# Refining a nanobody against FliT

Our target is the flagellar protein FliT from Pseudomonas: MATIVVRINQLRGQLEQALVEQDWEAIGRLDLDCRLAVDVAMQEAPGGETELTFALQNLLKTYKALIAATTAERSAIAVELTQAQRADKAAKVYQLFG

Our starting nanobody, numbered sequentially along the chain, is: QVQLVESGGGLVQPGGSLRLSCAASGRFFFVYAINWVRQPPGKGLEWVSGINLFGDNTVYADSVEGRFTIIRDNDKKMVYLQMTSLKTEDTAVYYCAKDLGFLTGFSGRFDSEGQGTQVTVSS

Computed backbone of the complex, before any changes:
Amino acid sequence: MATIVVRINQLRGQLEQALVEQDWEAIGRLDLDCRLAVDVAMQEAPGGETELTFALQNLLKTYKALIAATTAERSAIAVELTQAQRADKAAKVYQLFG
Amino acid sequence: QVQLVESGGGLVQPGGSLRLSCAASGRFFFVYAINWVRQPPGKGLEWVSGINLFGDNTVYADSVEGRFTIIRDNDKKMVYLQMTSLKTEDTAVYYCAKDLGFLTGFSGRFDSEGQGTQVTVSS
């Protein structure tokens, strides 16, 4: 419980650094790590709920800034990200129905 | 954990409208993207629509785009599917499912947890 909160906060810091460095590849990998860590946190028995709530709220604040930054940056970069997201989404939808 | 309960289904005529509700209980609803998925009679699951955790990115299957609108209200812990111009092909049990789709919006993976809500479109 406390260990997963530490992990979530570490990942948030790494996301923030990756955004400063504009390391989009690292951001993609860190996003997967965040999803896994949050999933683990959601499945564990309740305990330290105040700390977990705070960690999640801070993580989402970082995500909102991250999404806003990528959306606002450039039409060419935004178009590339949107196309990648659509392609990934289409593949996952196909898996659901395949 | 968050649990989701679907409601709002019913019998409607072609061209009619319905609004489905997905009510969340538990804590941390705000971390989840939500998807609507449906199962037509005798068929497998079909993804319908999704909305990200912030409510600012929505996506639709081609078959429903322009007719269905997904909306979320994090304060009330609700997600809605507003359906209009209903067709007989929309007949299905509709489920909502939670998803941790942060940066990409949606993972595309899903397990139905609720009983679903039946929508029947028939003359």

The structures and binding effects here are all computed rather than measured, and they may be mistaken.

## Trial 1: L100D+T104Q

Let's look at L100D+T104Q, which is predicted to reduce binding. The binder's L100 rests against the target's R35, V38 and D39, while T104 only grazes target D31. The variant has no reliable pose. An aspartate might sacrifice that packing and repel D39, but we can't separate the substitutions. We keep the starting design.

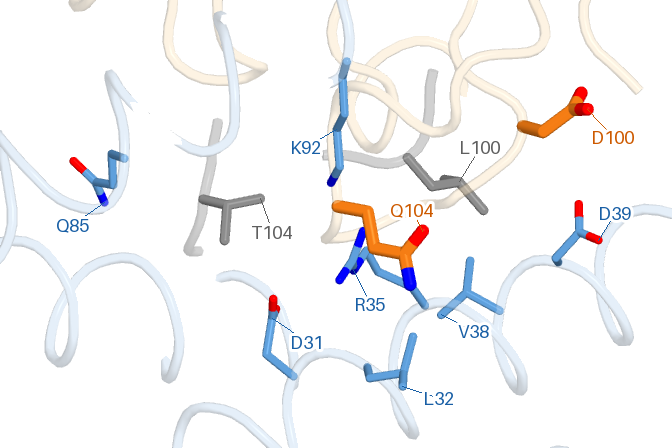
L100D+T104Q on the earlier pose, with old side chains gray, new ones orange, and target residues, including D31, R35, V38 and D39, blue. Each close-up shows one of several predicted models, with close polar atoms joined by dashes; the discussion ignores those that don't recur across predictions.

## Trial 2: F102I+F110L

In silico, F102I+F110L should lower affinity. The binder's F102 sits among the target's R35, V38, L60 and Y63, whereas F110 makes no lasting contact. The variant can't be placed with confidence. I suspect the missing ring at 102, although F110 could matter indirectly. Neither substitution stays.

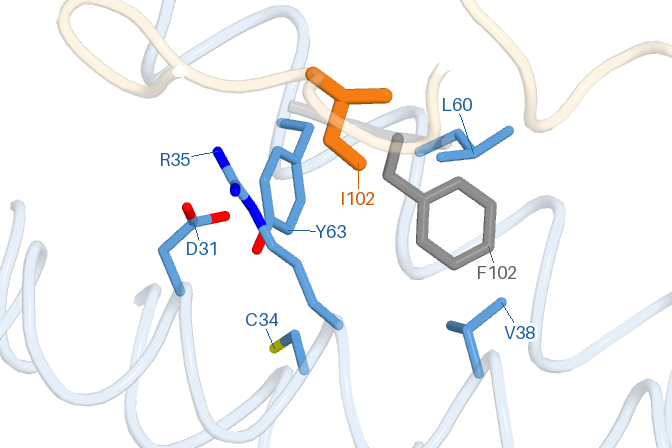
F102I beside target R35, V38, L60 and Y63.

## Trial 3: G108D+R109N

What happens with G108D+R109N is that predicted binding stays about level. Neither position holds on to the target, before or after, which may be why the charge change matters little. The pose moves and the binder's F54 picks up target L60, but we stay with the starting design.

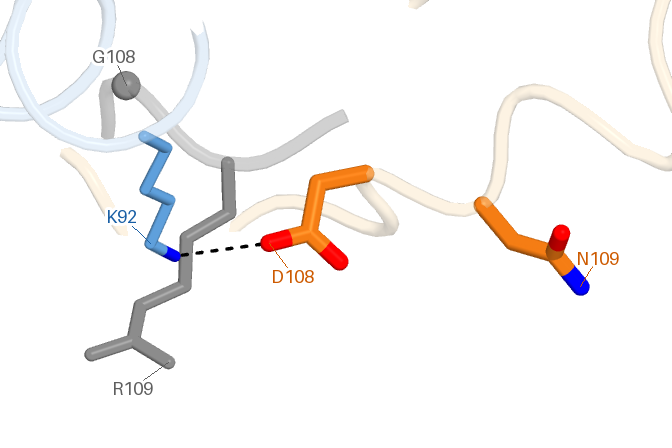
G108D+R109N near target K92, with the old binder overlaid on the new pose.

## Trial 4: R27H+F28Y

We evaluate R27H+F28Y, and the prediction is strongly favorable. The binder's R27 forms a salt bridge with target E49; H27 instead lies against target G47 and G48, hydrogen bonding to the G48 backbone. At binder position 28, tyrosine keeps phenylalanine's packing against the target's M42, L52, T53 and L56, and adds hydrogen bonds to E49 and its backbone.

Glycines leave a loop's backbone accessible, so polar rings plausibly suit this spot, though we can't divide the credit. This becomes the best design so far.

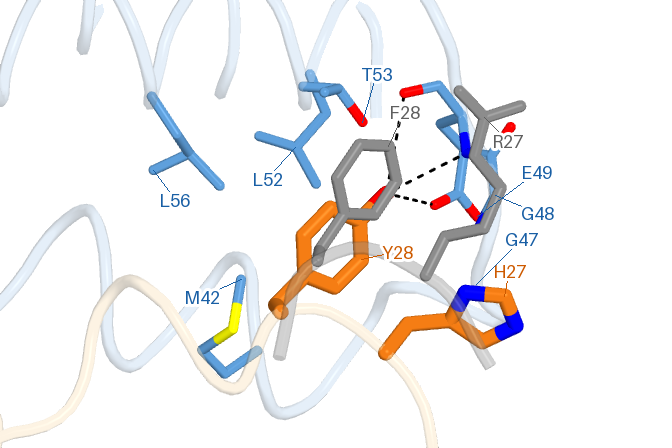
R27H+F28Y with target M42, G47, G48, E49 and L56.

## Trial 5: Y32L+T104F

For Y32L+T104F, the computed verdict is a badly impaired binder. In the best design so far, Y32 leans on target M42, and T104 meets target L81 and hydrogen bonds to target Q85. The variant gives no trustworthy pose, so we can't see which change hurts. We drop both.

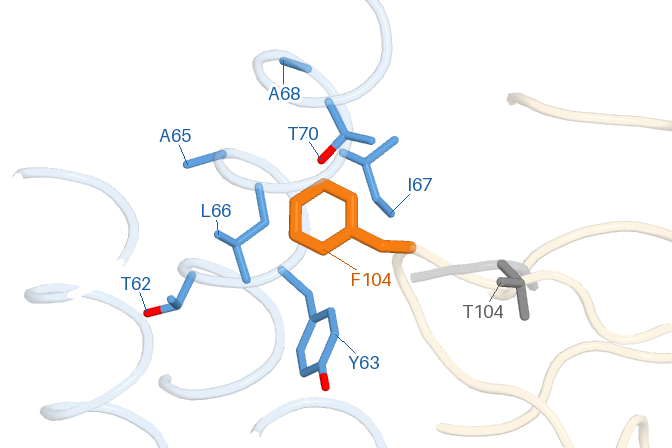
T104F on the earlier pose, near target Y63, L66 and I67.

## Trial 6: T104E

Now look at T104E, predicted to do little to binding. Glutamate gives up threonine's contacts with target L81 and Q85, while the binder's V37 gains one with target F97. Perhaps the lost contacts are worth little, or the gain offsets them. We keep threonine.

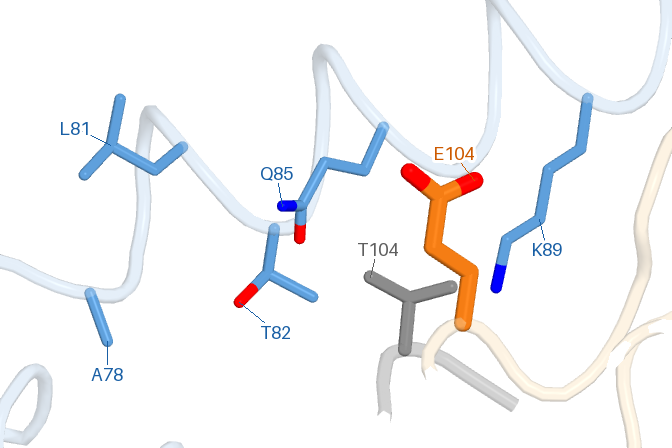
T104E near target L81, Q85 and K89.

## Trial 7: F54Y

In silico, F54Y should leave affinity about where it is. Either ring lies against the target's L60, K64 and I67, and tyrosine adds hydrogen bonds to the backbone of L60 and K64. Those may only repay the cost of taking a hydroxyl out of water. F54 stays.

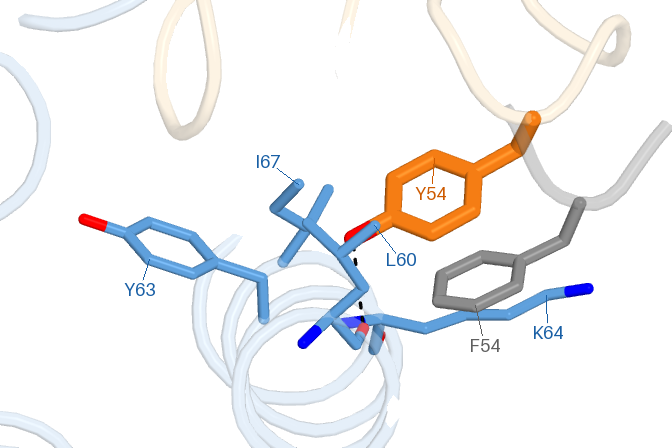
F54Y against target L60, K64 and I67.

## Trial 8: G101S

What happens with G101S is that predicted binding goes up. Glycine has no persistent contact, and serine merely brushes target R35. The pose shifts, the binder's L103 loses its backbone hydrogen bond to target D31, and T104 leaves target L81.

These contacts don't explain the gain. Serine is less flexible than glycine, so it may steady the binder's loop. We carry G101S forward.

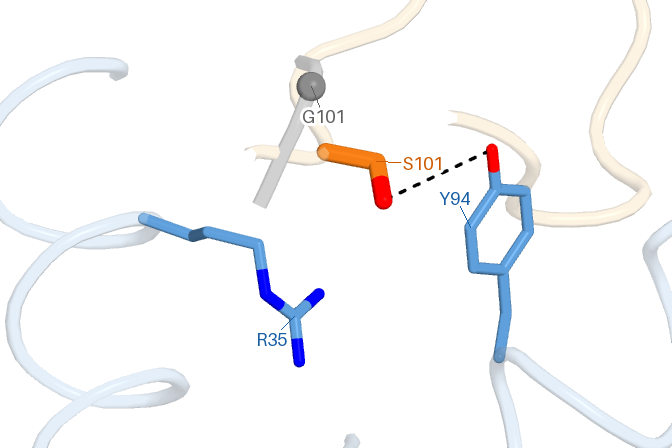
G101S near target R35 and Y94, with the old binder overlaid on the new pose.

## Trial 9: T104F

For T104F alone, the computed verdict is a roughly equivalent binder. T104 now has no regular partner, and phenylalanine only skims target D31 and F97. That points toward Y32L as the trouble in trial 5, although the pose has since changed. We retain T104.

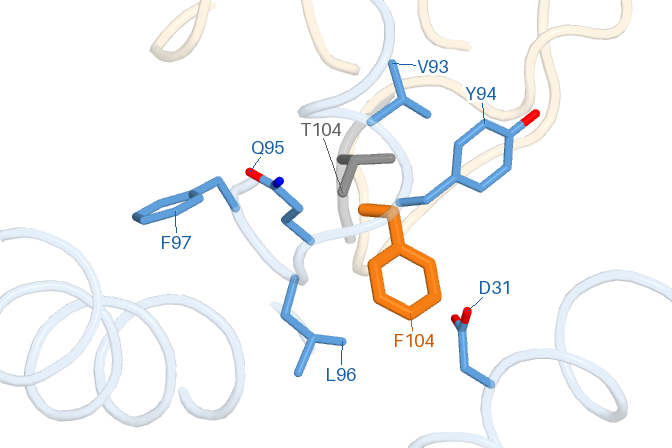
T104F near target D31 and F97.

## Trial 10: R109Y

We evaluate R109Y, and the predicted effect is neutral. Neither side chain engages the target, and a new contact between the binder's F110 and target V93 brings no clear benefit. We leave this substitution behind.

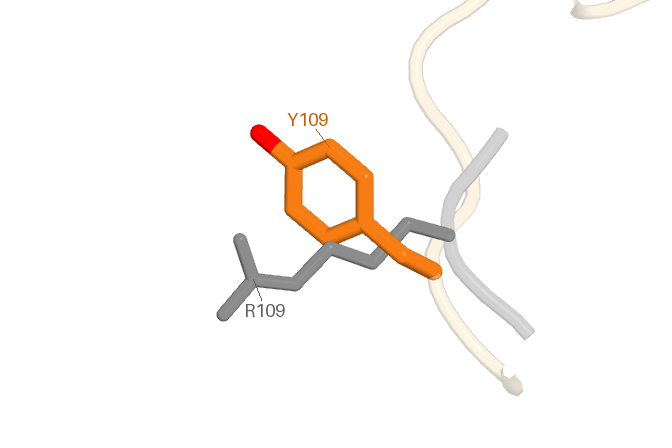
R109Y, with no target residue close enough to draw.

## Trial 11: F30R+L103N

Let's take F30R+L103N, which is predicted to reduce binding sharply. The binder's F30 covers target L56, Q57 and L60, and its L103 nestles against target D31, Y63 and L66. With the substitutions, no dependable pose emerges. Charged or polar side chains probably suit these largely nonpolar patches poorly, but either change could be responsible. We discard both.

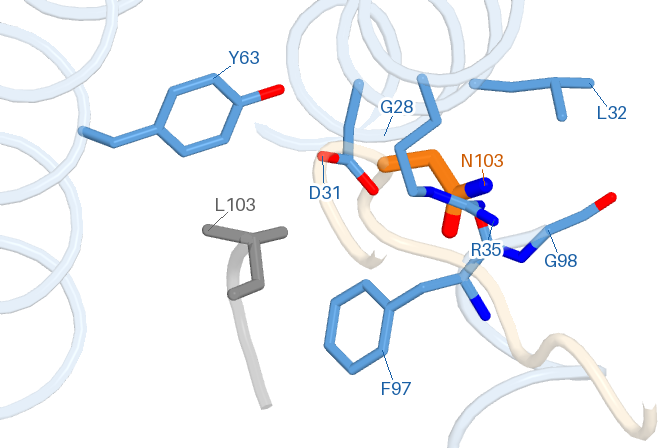
L103N on the earlier pose, near target D31, R35 and Y63.

## Trial 12: G108R

In silico, G108R should make little difference to affinity. Like glycine, arginine finds no stable partner on the target, so its charge seems to go unused. We keep G108.

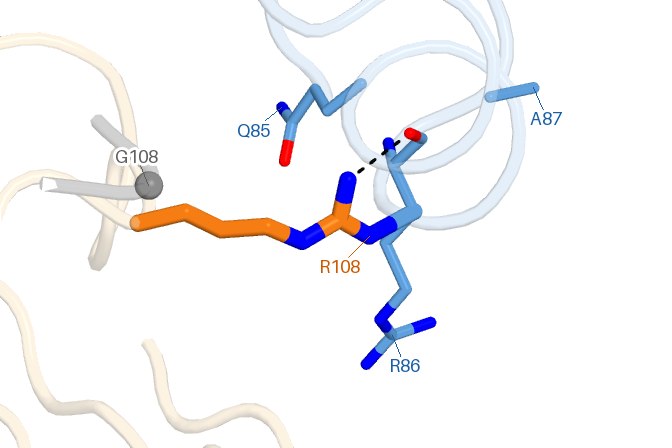
G108R near target Q85, R86 and A87, with the old binder overlaid on the new pose.

## Trial 13: Y28F+T104S

What happens with Y28F+T104S is that predicted binding goes down. Phenylalanine preserves the ring's packing but loses the hydrogen bonds to target E49. The binder's S104 just reaches target D31, and the pose moves. Since position 104 tolerates other single substitutions, the missing tyrosine hydroxyl is the likelier cause. We adopt neither.

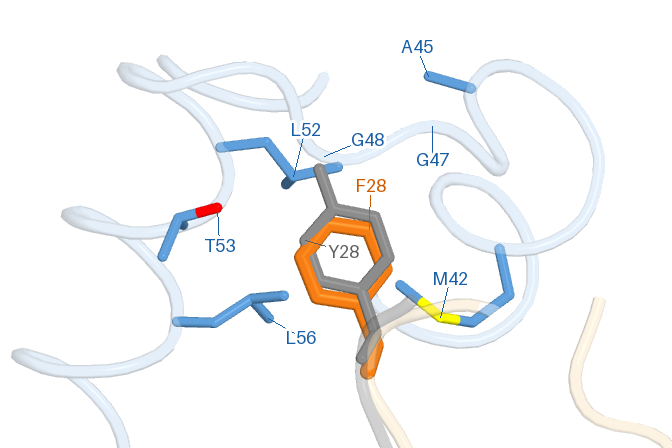
Y28F among target M42, L52, T53 and L56.

## Trial 14: H27R+Y28F

We evaluate H27R+Y28F, and the prediction is unfavorable. The binder's R27 trades contact with target G47 for its original salt bridge to target E49, while F28 touches E49 without hydrogen bonding. Apparently that salt bridge can't replace what the pair gives up. H27 and Y28 stay.

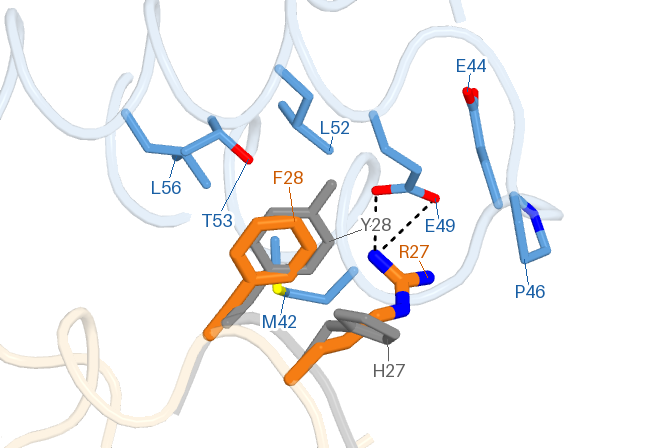
H27R+Y28F with target M42, E49, L52 and L56.

## Trial 15: F102V

For F102V, the computed verdict is a severely impaired binder. Phenylalanine spans the target's C34, R35, V38, L60 and Y63; valine reaches only V38, and the pose shifts. Here position 102 changes alone, and being hydrophobic seems insufficient: the side chain apparently needs the reach to bridge these helices. That also fits the isoleucine in trial 2. We keep F102.

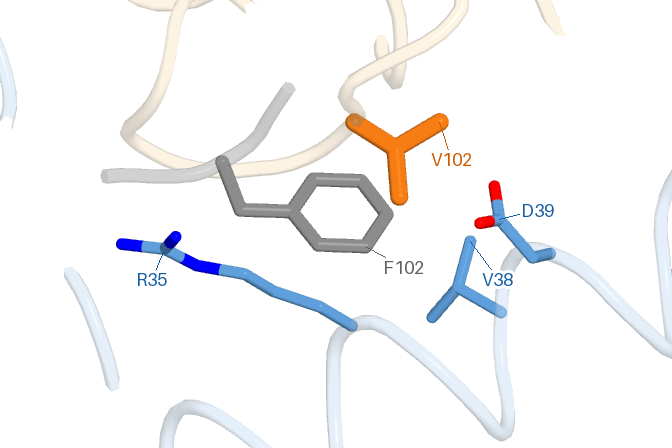
F102V near target R35, V38 and D39, with the old binder overlaid on the new pose.

## Trial 16: G105P

Now look at G105P, which is predicted to enhance binding. Neither residue makes sustained contact with the target, so contacts offer no explanation. Proline restricts the backbone and may favor a loop shape that presents the binder's F102 and L103 well. We keep it.

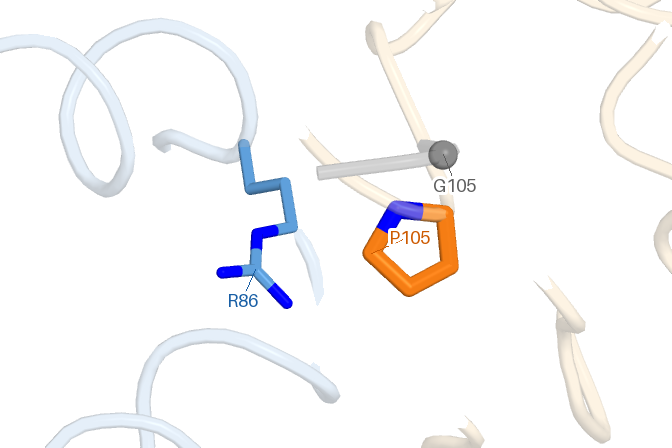
G105P near target R86, with the old binder overlaid on the new pose.

## What FliT wants from a binder

Our overall best design, predicted to bind far better than the start, carries R27H+F28Y+G101S+G105P: QVQLVESGGGLVQPGGSLRLSCAASGHYFFVYAINWVRQPPGKGLEWVSGINLFGDNTVYADSVEGRFTIIRDNDKKMVYLQMTSLKTEDTAVYYCAKDLSFLTPFSGRFDSEGQGTQVTVSS

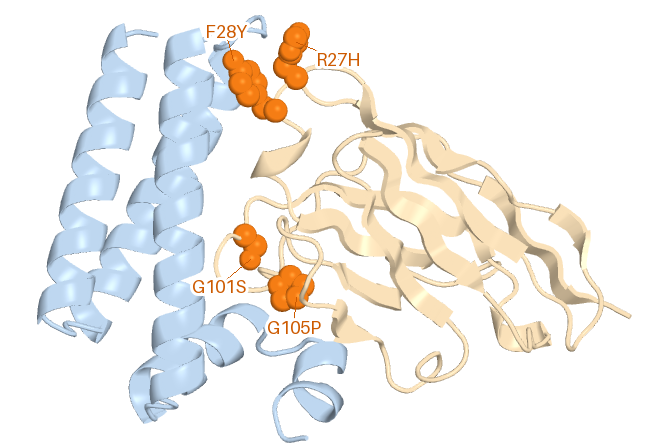
The final complex, with the target pale blue, the binder pale orange and the substituted side chains as orange spheres.

So what do the predictions favor? They favor large hydrophobic side chains against the target's helices. The binder's F102 is the clearest case, flanked by L100 and L103. Its F30 covers target L56 and L60, its Y32 meets target M42, and either phenylalanine or tyrosine serves at position 54. At the target's G47 to E49 loop, they favor the binder's H27 and Y28 together, combining ring packing with hydrogen bonds.

They also favor serine at binder position 101 and proline at 105 over glycine, possibly for loop shape, while the substitutions at 104, 108 and 109 bring no gain. What they suggest avoiding is shrinking F102, removing the Y28 hydroxyl, or putting charged or polar residues in place of the hydrophobic ones at 30, 100 and 103, though only the F102 warning rests on a substitution made alone.